# Nanobody substitutions against SdhE

The target is FAD assembly factor SdhE from Alphaproteobacteria.

Target sequence: MDQETRKKLHYRAWHRGTREADMMVGGFFDTYSSNWDADQITWFERLLMEQDVDIMGWAMGTINVPSSFEGDMMNLFKRLDFIKLVDELQNISKD

Starting nanobody, numbered sequentially rather than by an antibody scheme: QVQLVESGGGLVQAGGSLRLSCAASGFTSSIPKMAWFRRAPGKEREFVAAIELSDGSTYYADSVKGRFTISRDHAKNTVSLQMNSLRPEDTAVYYCAAYTLDPDGDYSFSLRAYWGQGTRVTVSA

The predicted pose of the binder on its target:
């Protein structure tokens, strides 16, 4: 991915309009995009066009994923391993 | 009053097995997804496995695929991590996480991630 395209996608990913959507979409981009091929970039560009409510529901498994988004990229997105745990808490919960 | 409690950690020889458990309590809404992460000494936290509690779909880090199995208890917000063929590199504190997607006004959602205290797994050579 060239540098100009990366900058544009990074901006779009991190400017969704809510902190939660930014963290989910922007976090995914930052974590996984470094070695994306053209098909993976296209998949992500299509994801950016969708409503944040739907994107977040797909990622969480609360909304069925449309067939056009199914595949390895969606499975990777659903790992949610790029979300910062806000309750790193301090302790459990424990203290 | 949300609480995540991990258990089942301990000392085991390489090639052995352990089963970790995590129970989530105090949640007022359903938990769509739970996960395991780990942090080894001097390293960053890394993803291990996740499961969707609604349909049982599972996701694994490449480093544990085929050796670890995440599973759910349908009766409550409880997940297990069966760890087989353990290696010294699996030595870490294992953390359970729960994700919620709560309504936040009209047609928007708030993502929250909750994290337990961890349970220590030590794999001796």
């Amino acid at each position: 991915m060239d540098q100009e395209t990366r900058k544009k996608l990074h901006y779009r990913a991190w400017h969704r309009g809510t902190r939660e959507a930014d963290m989910m979409v922007g976090g995914f981009f930052d974590t996984y995009s470094s070695n994306w091929d053209a098909d993976q970039i296209t998949w992500f560009e299509r994801l950016l066009m969708e409503q944040d409510v739907d994107i977040m529901g797909w990622a969480m498994g609360t909304i069925n994923v449309p067939s056009s988004f199914e595949g390895d990229m969606m499975n990777l997105f659903k790992r949610l391993d790029f979300i910062k745990l806000v309750d790193e808490l301090q302790n459990i919960s424990k203290d | 009053q949300v609480q995540l409690v991990e258990s089942g950690g301990g000392l085991v020889q390489a090639g052995g097995s352990l089963r970790l458990s995590c129970a989530a309590s105090g949640f007022t809404s359903s938990i769509p997804k739970m996960a395991w992460f780990r942090r080894a000494p001097g390293k960053e936290r890394e993803f291990v496995a996740a499961i969707e509690l609604s349909d049982g779909s599972t996701y694994y880090a490449d480093s544990v695929k085929g050796r670890f199995t995440i599973s759910r208890d349908h009766a409550k917000n409880t997940v297990s991590l069966q760890m087989n063929s353990l290696r010294p590199e699996d030595t870490a504190v294992y953390y359970c996480a729960a994700y919620t997607l709560d309504p936040d006004g009209d047609y928007s959602f708030s993502l929250r991630a909750y994290w337990g205290q961890g349970t220590r797994v030590t794999v001796s050579a």

All complexes here are computer models, and the binding outcomes are predicted from them, not measured.

## 1. Which binds more strongly, the starting nanobody or its p.Lys33Ile, p.Leu101Lys variant?

The start is predicted to be far stronger and remains the working design. Its CDR1 Lys33 hydrogen-bonds to the backbone of target Ala59 and Lys78, while its CDR3 Leu101 rests on target Met56 and Met60. The variant cannot be placed reliably. Losing those bonds or putting charge against the methionines could each be responsible.

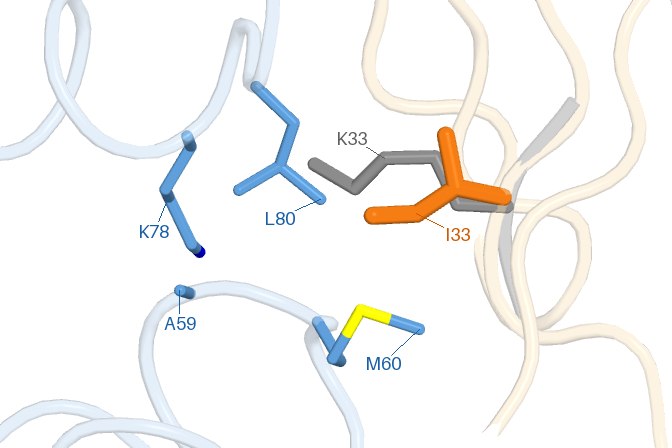
p.Lys33Ile on the earlier pose, with the old side chain gray, the new one orange, and target Ala59, Met60, Lys78 and Leu80 blue. These views use one predicted model apiece and draw its polar contacts as dashes; the description keeps to bonds found in a majority of the models.

## 2. What are p.Tyr107Ile and p.Ser108Lys likely to do to binding?

Little, the prediction suggests, and neither is kept. These CDR3 positions start without stable target contacts, and the new lysine only grazes target Thr18, so there seems little to gain or lose.

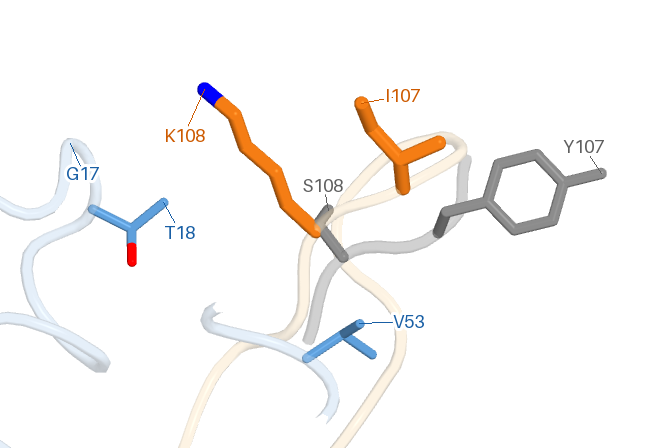
p.Tyr107Ile and p.Ser108Lys with target Gly17, Thr18 and Val53.

## 3. What is the binding outcome of p.Lys33Trp?

A predicted reduction, so the binder keeps Lys33. Tryptophan still bonds to the backbone of target Lys78 and touches Leu80, but loses the bond to target Ala59 and the contact with Met60. Its single ring NH probably cannot replace an amino group that serves two backbone acceptors.

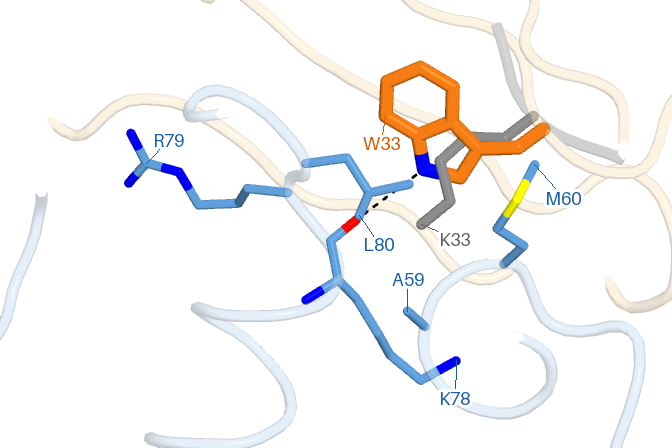
p.Lys33Trp with target Ala59, Met60, Lys78, Arg79 and Leu80.

## 4. How does p.Tyr59Glu with p.Leu101Val rank against the working design?

The working design is predicted to bind more strongly and stays. Its CDR2 Tyr59 lies against target Asn75, Lys78 and Arg79, of which glutamate retains only Asn75. The shorter binder Val101 reaches target Met60 but no longer Met56. Either loss of packing could matter.

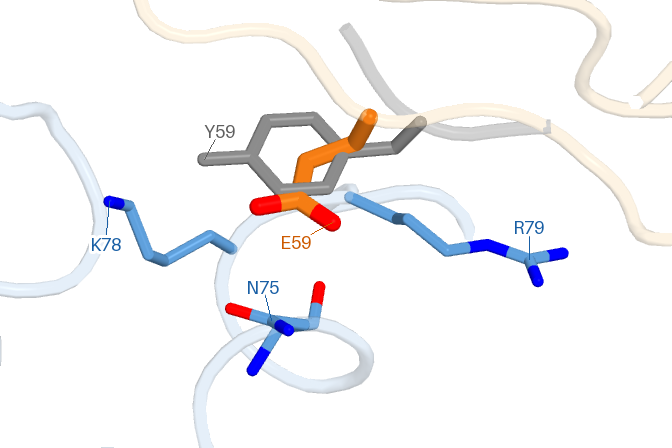
p.Tyr59Glu with target Asn75, Lys78 and Arg79.

## 5. What is p.Lys33Met likely to do to binding?

It is expected to diminish it greatly and is dropped. No dependable pose emerges. Methionine resembles lysine in length and flexibility but lacks the charged amino group, which suggests that the hydrogen-bonding tip is what counts.

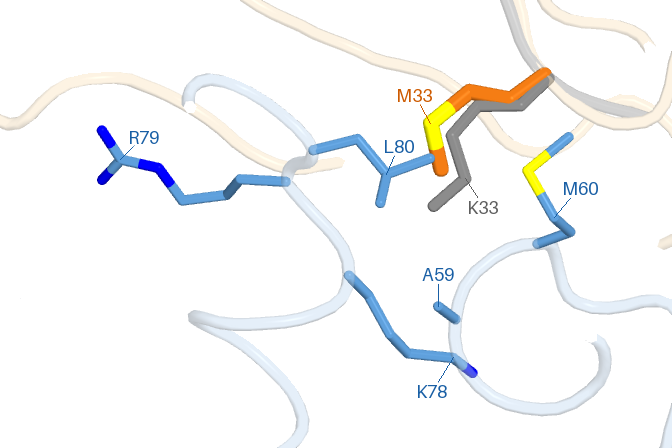
p.Lys33Met on the earlier pose, with target Ala59, Met60, Lys78 and Leu80.

## 6. What comes of p.Lys33Asp with p.Tyr59Asp?

A large reduction in predicted binding, so neither is adopted. The variant's placement is uncertain, but a short acid at binder position 33 cannot donate lysine's hydrogen bonds. Aspartate at 59 would also offer the target less surface than tyrosine.

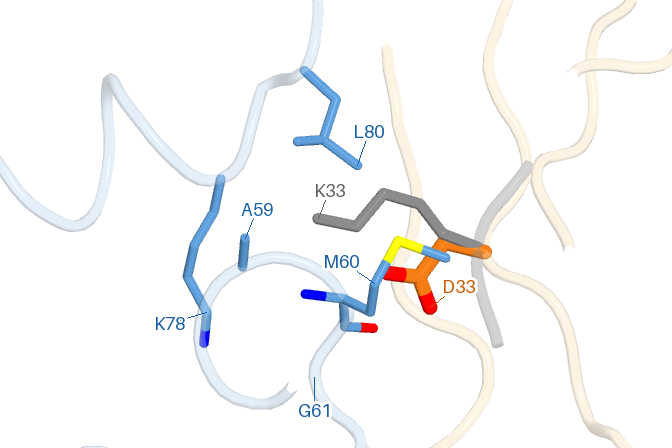
p.Lys33Asp on the earlier pose, with target Ala59, Met60, Lys78 and Leu80.

## 7. Which binds more strongly, the p.Arg112Gly variant or the working design?

The variant is predicted to be stronger and becomes the working design. Binder Arg112 has no lasting target contact, and glycine merely brushes target Asp87, so the benefit looks indirect. Glycine's flexibility may let CDR3 settle differently.

As the pose changes, binder Tyr59 gains a hydrogen bond to target Lys78, and binder Tyr107 meets target Met56 and Met60. Binder Pro32, Leu101 and Leu111 all leave that Met60.

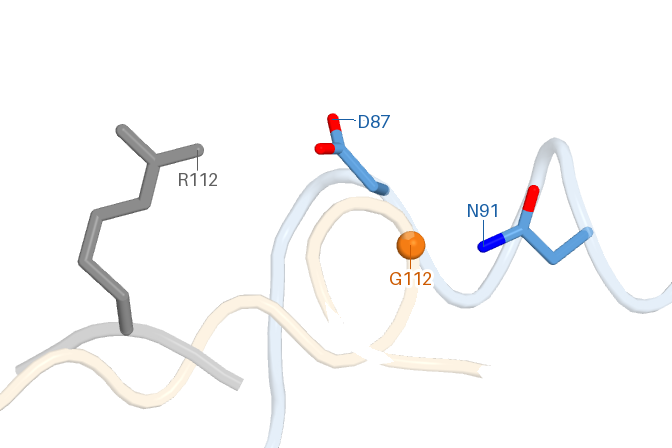
p.Arg112Gly with target Asp87 and Asn91, the old binder overlaid on the new pose.

## 8. How are p.Pro32Phe and p.Tyr99Phe likely to affect binding?

They are predicted to weaken it sharply, and both are dropped. Binder Pro32 touches target Thr62, while binder Tyr99 sits against target Met60 and Leu80 and bonds to the latter's backbone. The variant has no trustworthy pose. Extra bulk in CDR1 and the missing tyrosine hydroxyl are both plausible causes.

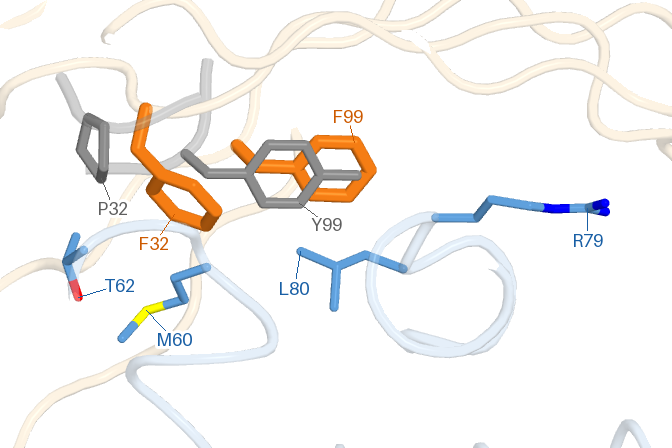
p.Pro32Phe and p.Tyr99Phe with target Met60, Thr62, Arg79 and Leu80.

## 9. What is the binding outcome of p.Glu52Arg with p.Tyr99Phe?

A large predicted reduction, leaving the working design unchanged. Binder Glu52 forms a salt bridge with target Lys78, so arginine would bring like charges together. The Tyr99 hydroxyl goes too, and the variant has no reliable pose, so neither substitution can be singled out.

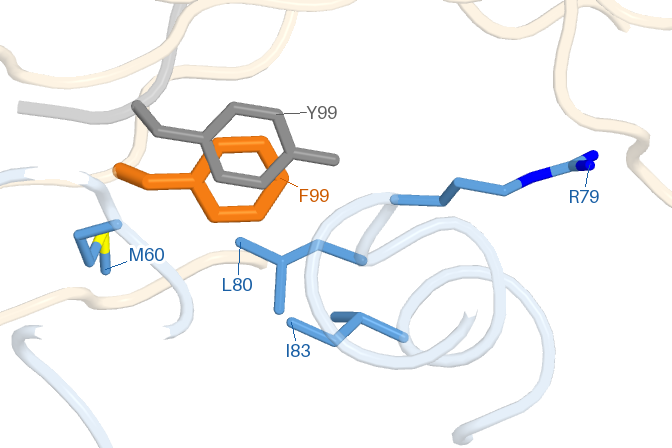
p.Tyr99Phe with target Met60, Arg79, Leu80 and Ile83.

## 10. How does p.Phe109Leu with p.Gly112Arg rank against the working design?

They look equivalent in the prediction, so the binder retains Phe109 and Gly112. Phe109 contacts target Glu20, Met24, Met60 and Ile83, whereas leucine, in a shifted pose, meets target Val53 and Met56. The restored arginine finds no steady partner. Binder Leu101 takes over from Tyr107 on target Met56 and Met60, suggesting that CDR3 has comparable ways to cover this patch.

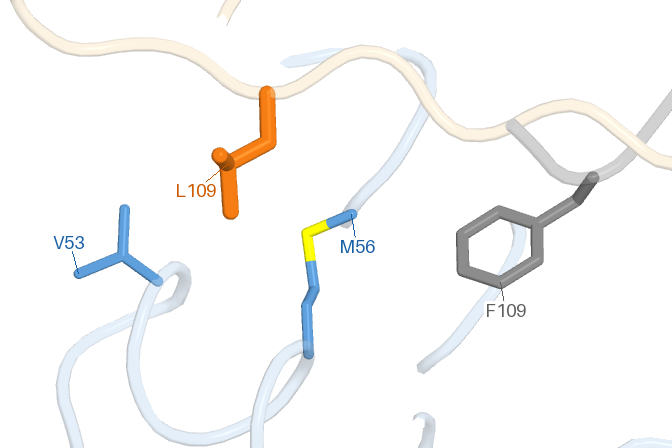
p.Phe109Leu with target Val53 and Met56, the old binder overlaid on the new pose.

## 11. What are p.Tyr99His and p.Phe109Tyr likely to do to binding?

They are expected to diminish it and are set aside. Histidine preserves packing against target Met60 and Leu80 but loses the backbone hydrogen bond. The pose moves, and binder Tyr109 only skims target Glu20, perhaps because its hydroxyl suits phenylalanine's largely nonpolar site poorly. New contacts elsewhere apparently do not compensate.

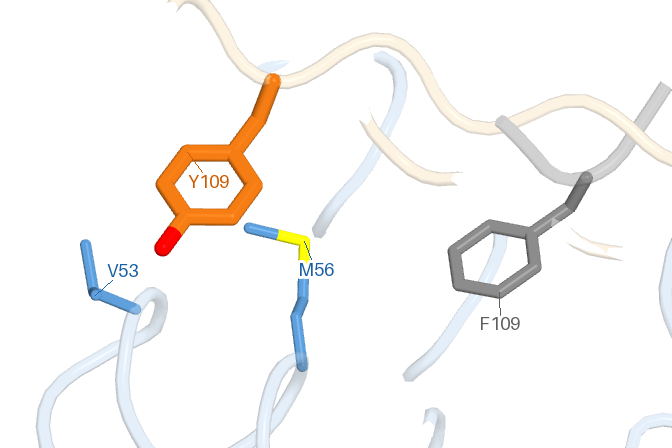
p.Phe109Tyr with target Val53 and Met56, the old binder overlaid on the new pose.

## 12. What comes of p.Ser110Arg with p.Ala113Val?

A predicted improvement, and both join the working design. Binder Val113 reaches target Leu85, where alanine has no stable contact. Binder position 110 exchanges a faint touch on target Leu85 for one on Glu20.

The pose also changes, returning binder Leu101 to target Met56 and Met60 in place of binder Tyr107. Added hydrophobic packing may help, though neither substitution is tested alone.

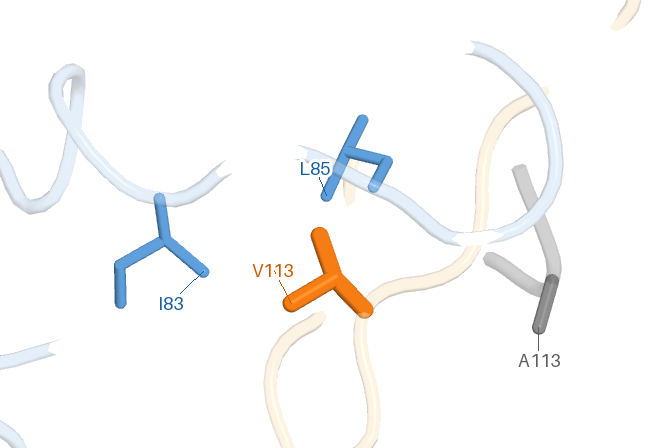
p.Ala113Val with target Ile83 and Leu85, the old binder overlaid on the new pose.

## 13. Which binds more strongly, the working design or its p.Tyr99Leu, p.Phe109Trp variant?

Neither is predicted to lead, so the working design stands. Binder Leu99 loses the bond to target Leu80 but keeps its packing and adds target Ile83. Binder Trp109 stays on target Val53 and Met56 and bonds to the Val53 backbone. Gains may offset losses, so tyrosine's hydrogen bond appears dispensable in this combination.

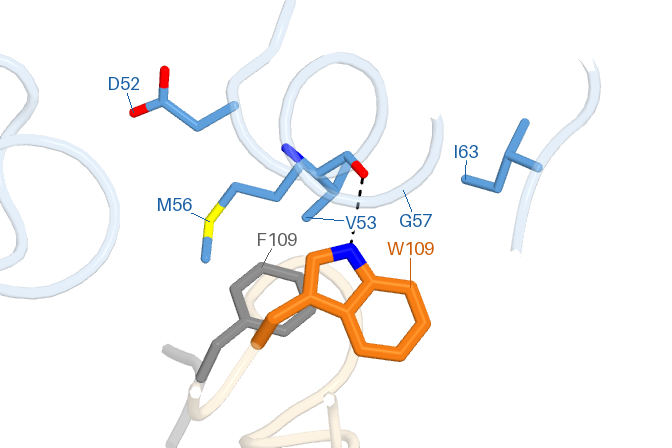
p.Phe109Trp with target Asp52, Val53, Met56, Gly57 and Ile63.

## 14. How are p.Lys33Glu and p.Tyr107His likely to affect binding?

Computed binding falls steeply, and both are discarded. No convincing pose is found. Binder Tyr107 now only grazes target Thr18, so the likelier cause is the charge reversal at binder position 33, which would point an acid at backbone carbonyls.

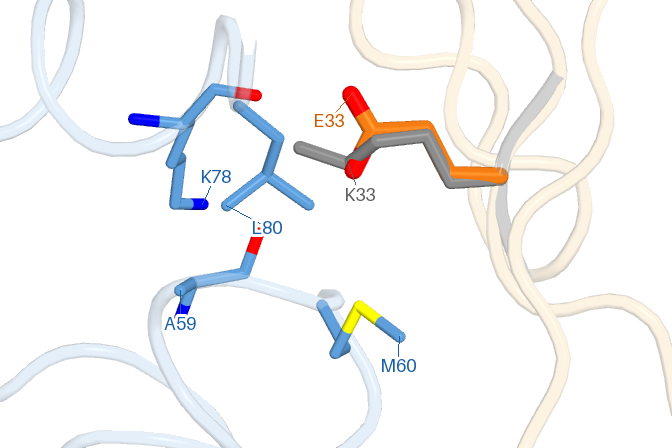
p.Lys33Glu on the earlier pose, with target Ala59, Met60, Lys78 and Leu80.

## 15. What is the binding outcome of p.Tyr107Thr with p.Val113Trp?

A predicted reduction, so neither carries forward. Binder Thr107 makes no stable contact. Binder Trp113 trades target Leu85 for Leu80 and Ile83, with hydrogen bonds to the target backbone at Leu80 and Val86. However, the binder moves, its Tyr99 loses the bond to target Leu80, and its Leu101 leaves target Met56. The bulky ring may gain contacts at its neighbors' expense.

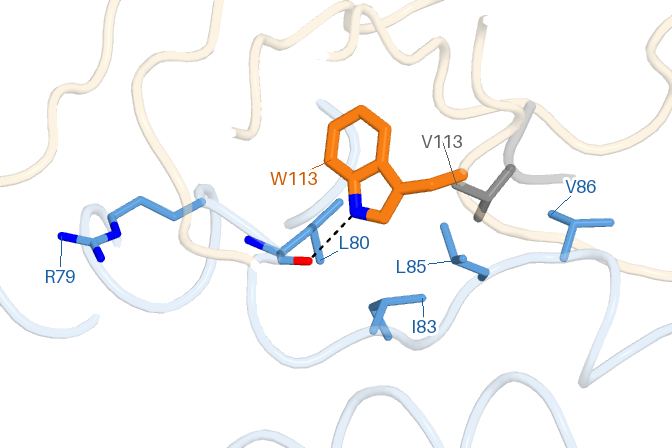
p.Val113Trp with target Arg79, Leu80, Ile83, Leu85 and Val86.

## 16. How does p.Glu52Gly with p.Leu111Ile rank against the working design?

The working design is modeled as stronger and is retained. Glycine removes the salt bridge to target Lys78 and the contact with Gly61. Binder Ile111 keeps target Glu20 and Met60 but swaps Ile83 for Met56 in an altered pose. The lost charge pair is a plausible cause, though it is not isolated.

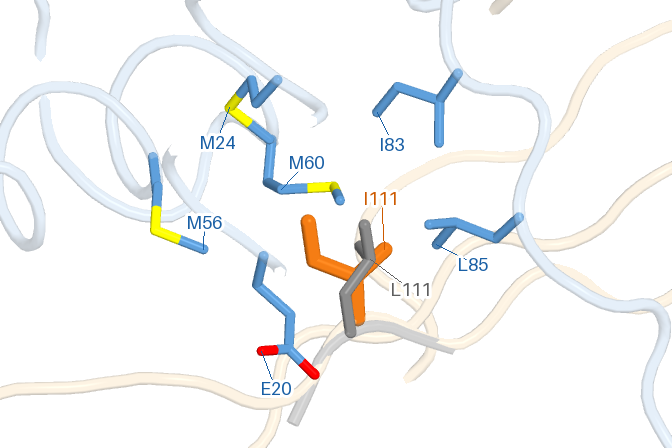
p.Leu111Ile with target Glu20, Met24, Met56, Met60 and Ile83.

## 17. What are p.Tyr59Gln and p.Pro103Ile likely to do to binding?

They are predicted to enhance it, and both are kept. The local contacts do not explain why: binder Gln59 still touches target Lys78 but loses the hydrogen bond and the Asn75 contact, and binder Ile103 hardly reaches target Val53. Removing proline may relax CDR3, since binder Phe109 gains target Thr18, Glu20 and Asp52.

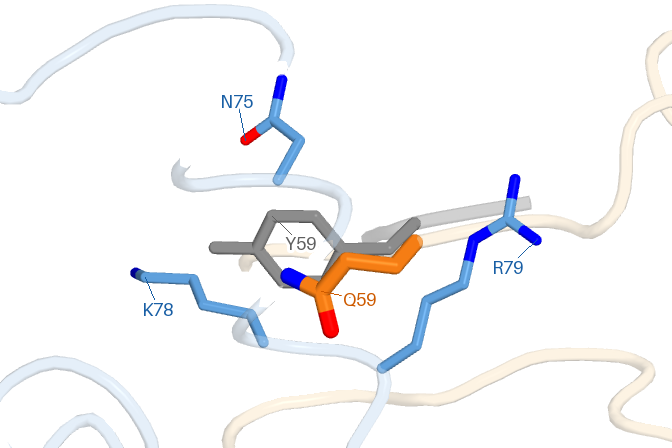
p.Tyr59Gln with target Asn75, Lys78 and Arg79.

## Which design ranks best overall?

The last variant does, with far stronger predicted binding than the start and a confidently modeled interface. It carries p.Tyr59Gln, p.Pro103Ile, p.Ser110Arg, p.Arg112Gly and p.Ala113Val.

Final sequence: QVQLVESGGGLVQAGGSLRLSCAASGFTSSIPKMAWFRRAPGKEREFVAAIELSDGSTQYADSVKGRFTISRDHAKNTVSLQMNSLRPEDTAVYYCAAYTLDIDGDYSFRLGVYWGQGTRVTVSA

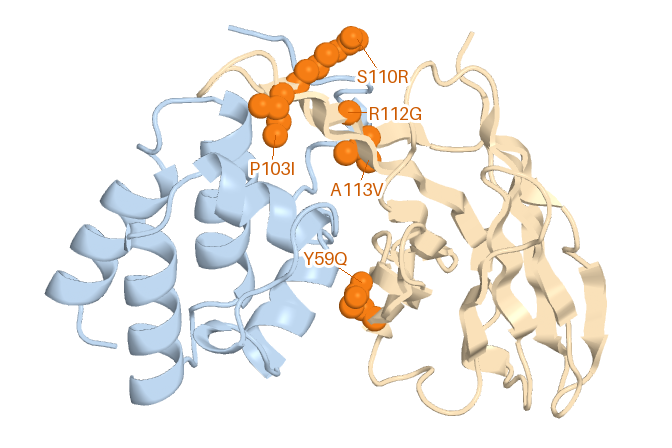
The final complex, with the target pale blue, the binder pale orange and the substituted side chains as orange spheres.

## What does SdhE want from a binder?

The predictions most clearly favor lysine at binder position 33, bonding to the backbone of target Ala59 and Lys78. With less direct evidence, they favor binder Glu52 opposite target Lys78, and binder Tyr99 on target Met60 and Leu80, although Leu99 is tolerated alongside Trp109.

They also favor hydrophobic side chains at binder positions 101, 109 and 111, covering the patch around target Met56 and Met60, and a modest one at 113 near target Leu85 and Val86. Every predicted gain includes a change at a CDR3 position with little prior contact, so the edge of the interface seems the place to explore.

The predictions argue against replacing binder Lys33. From paired substitutions only, they also discourage removing the acid at binder position 52, adding one at 59, or placing phenylalanine or histidine at 99 or tryptophan at 113.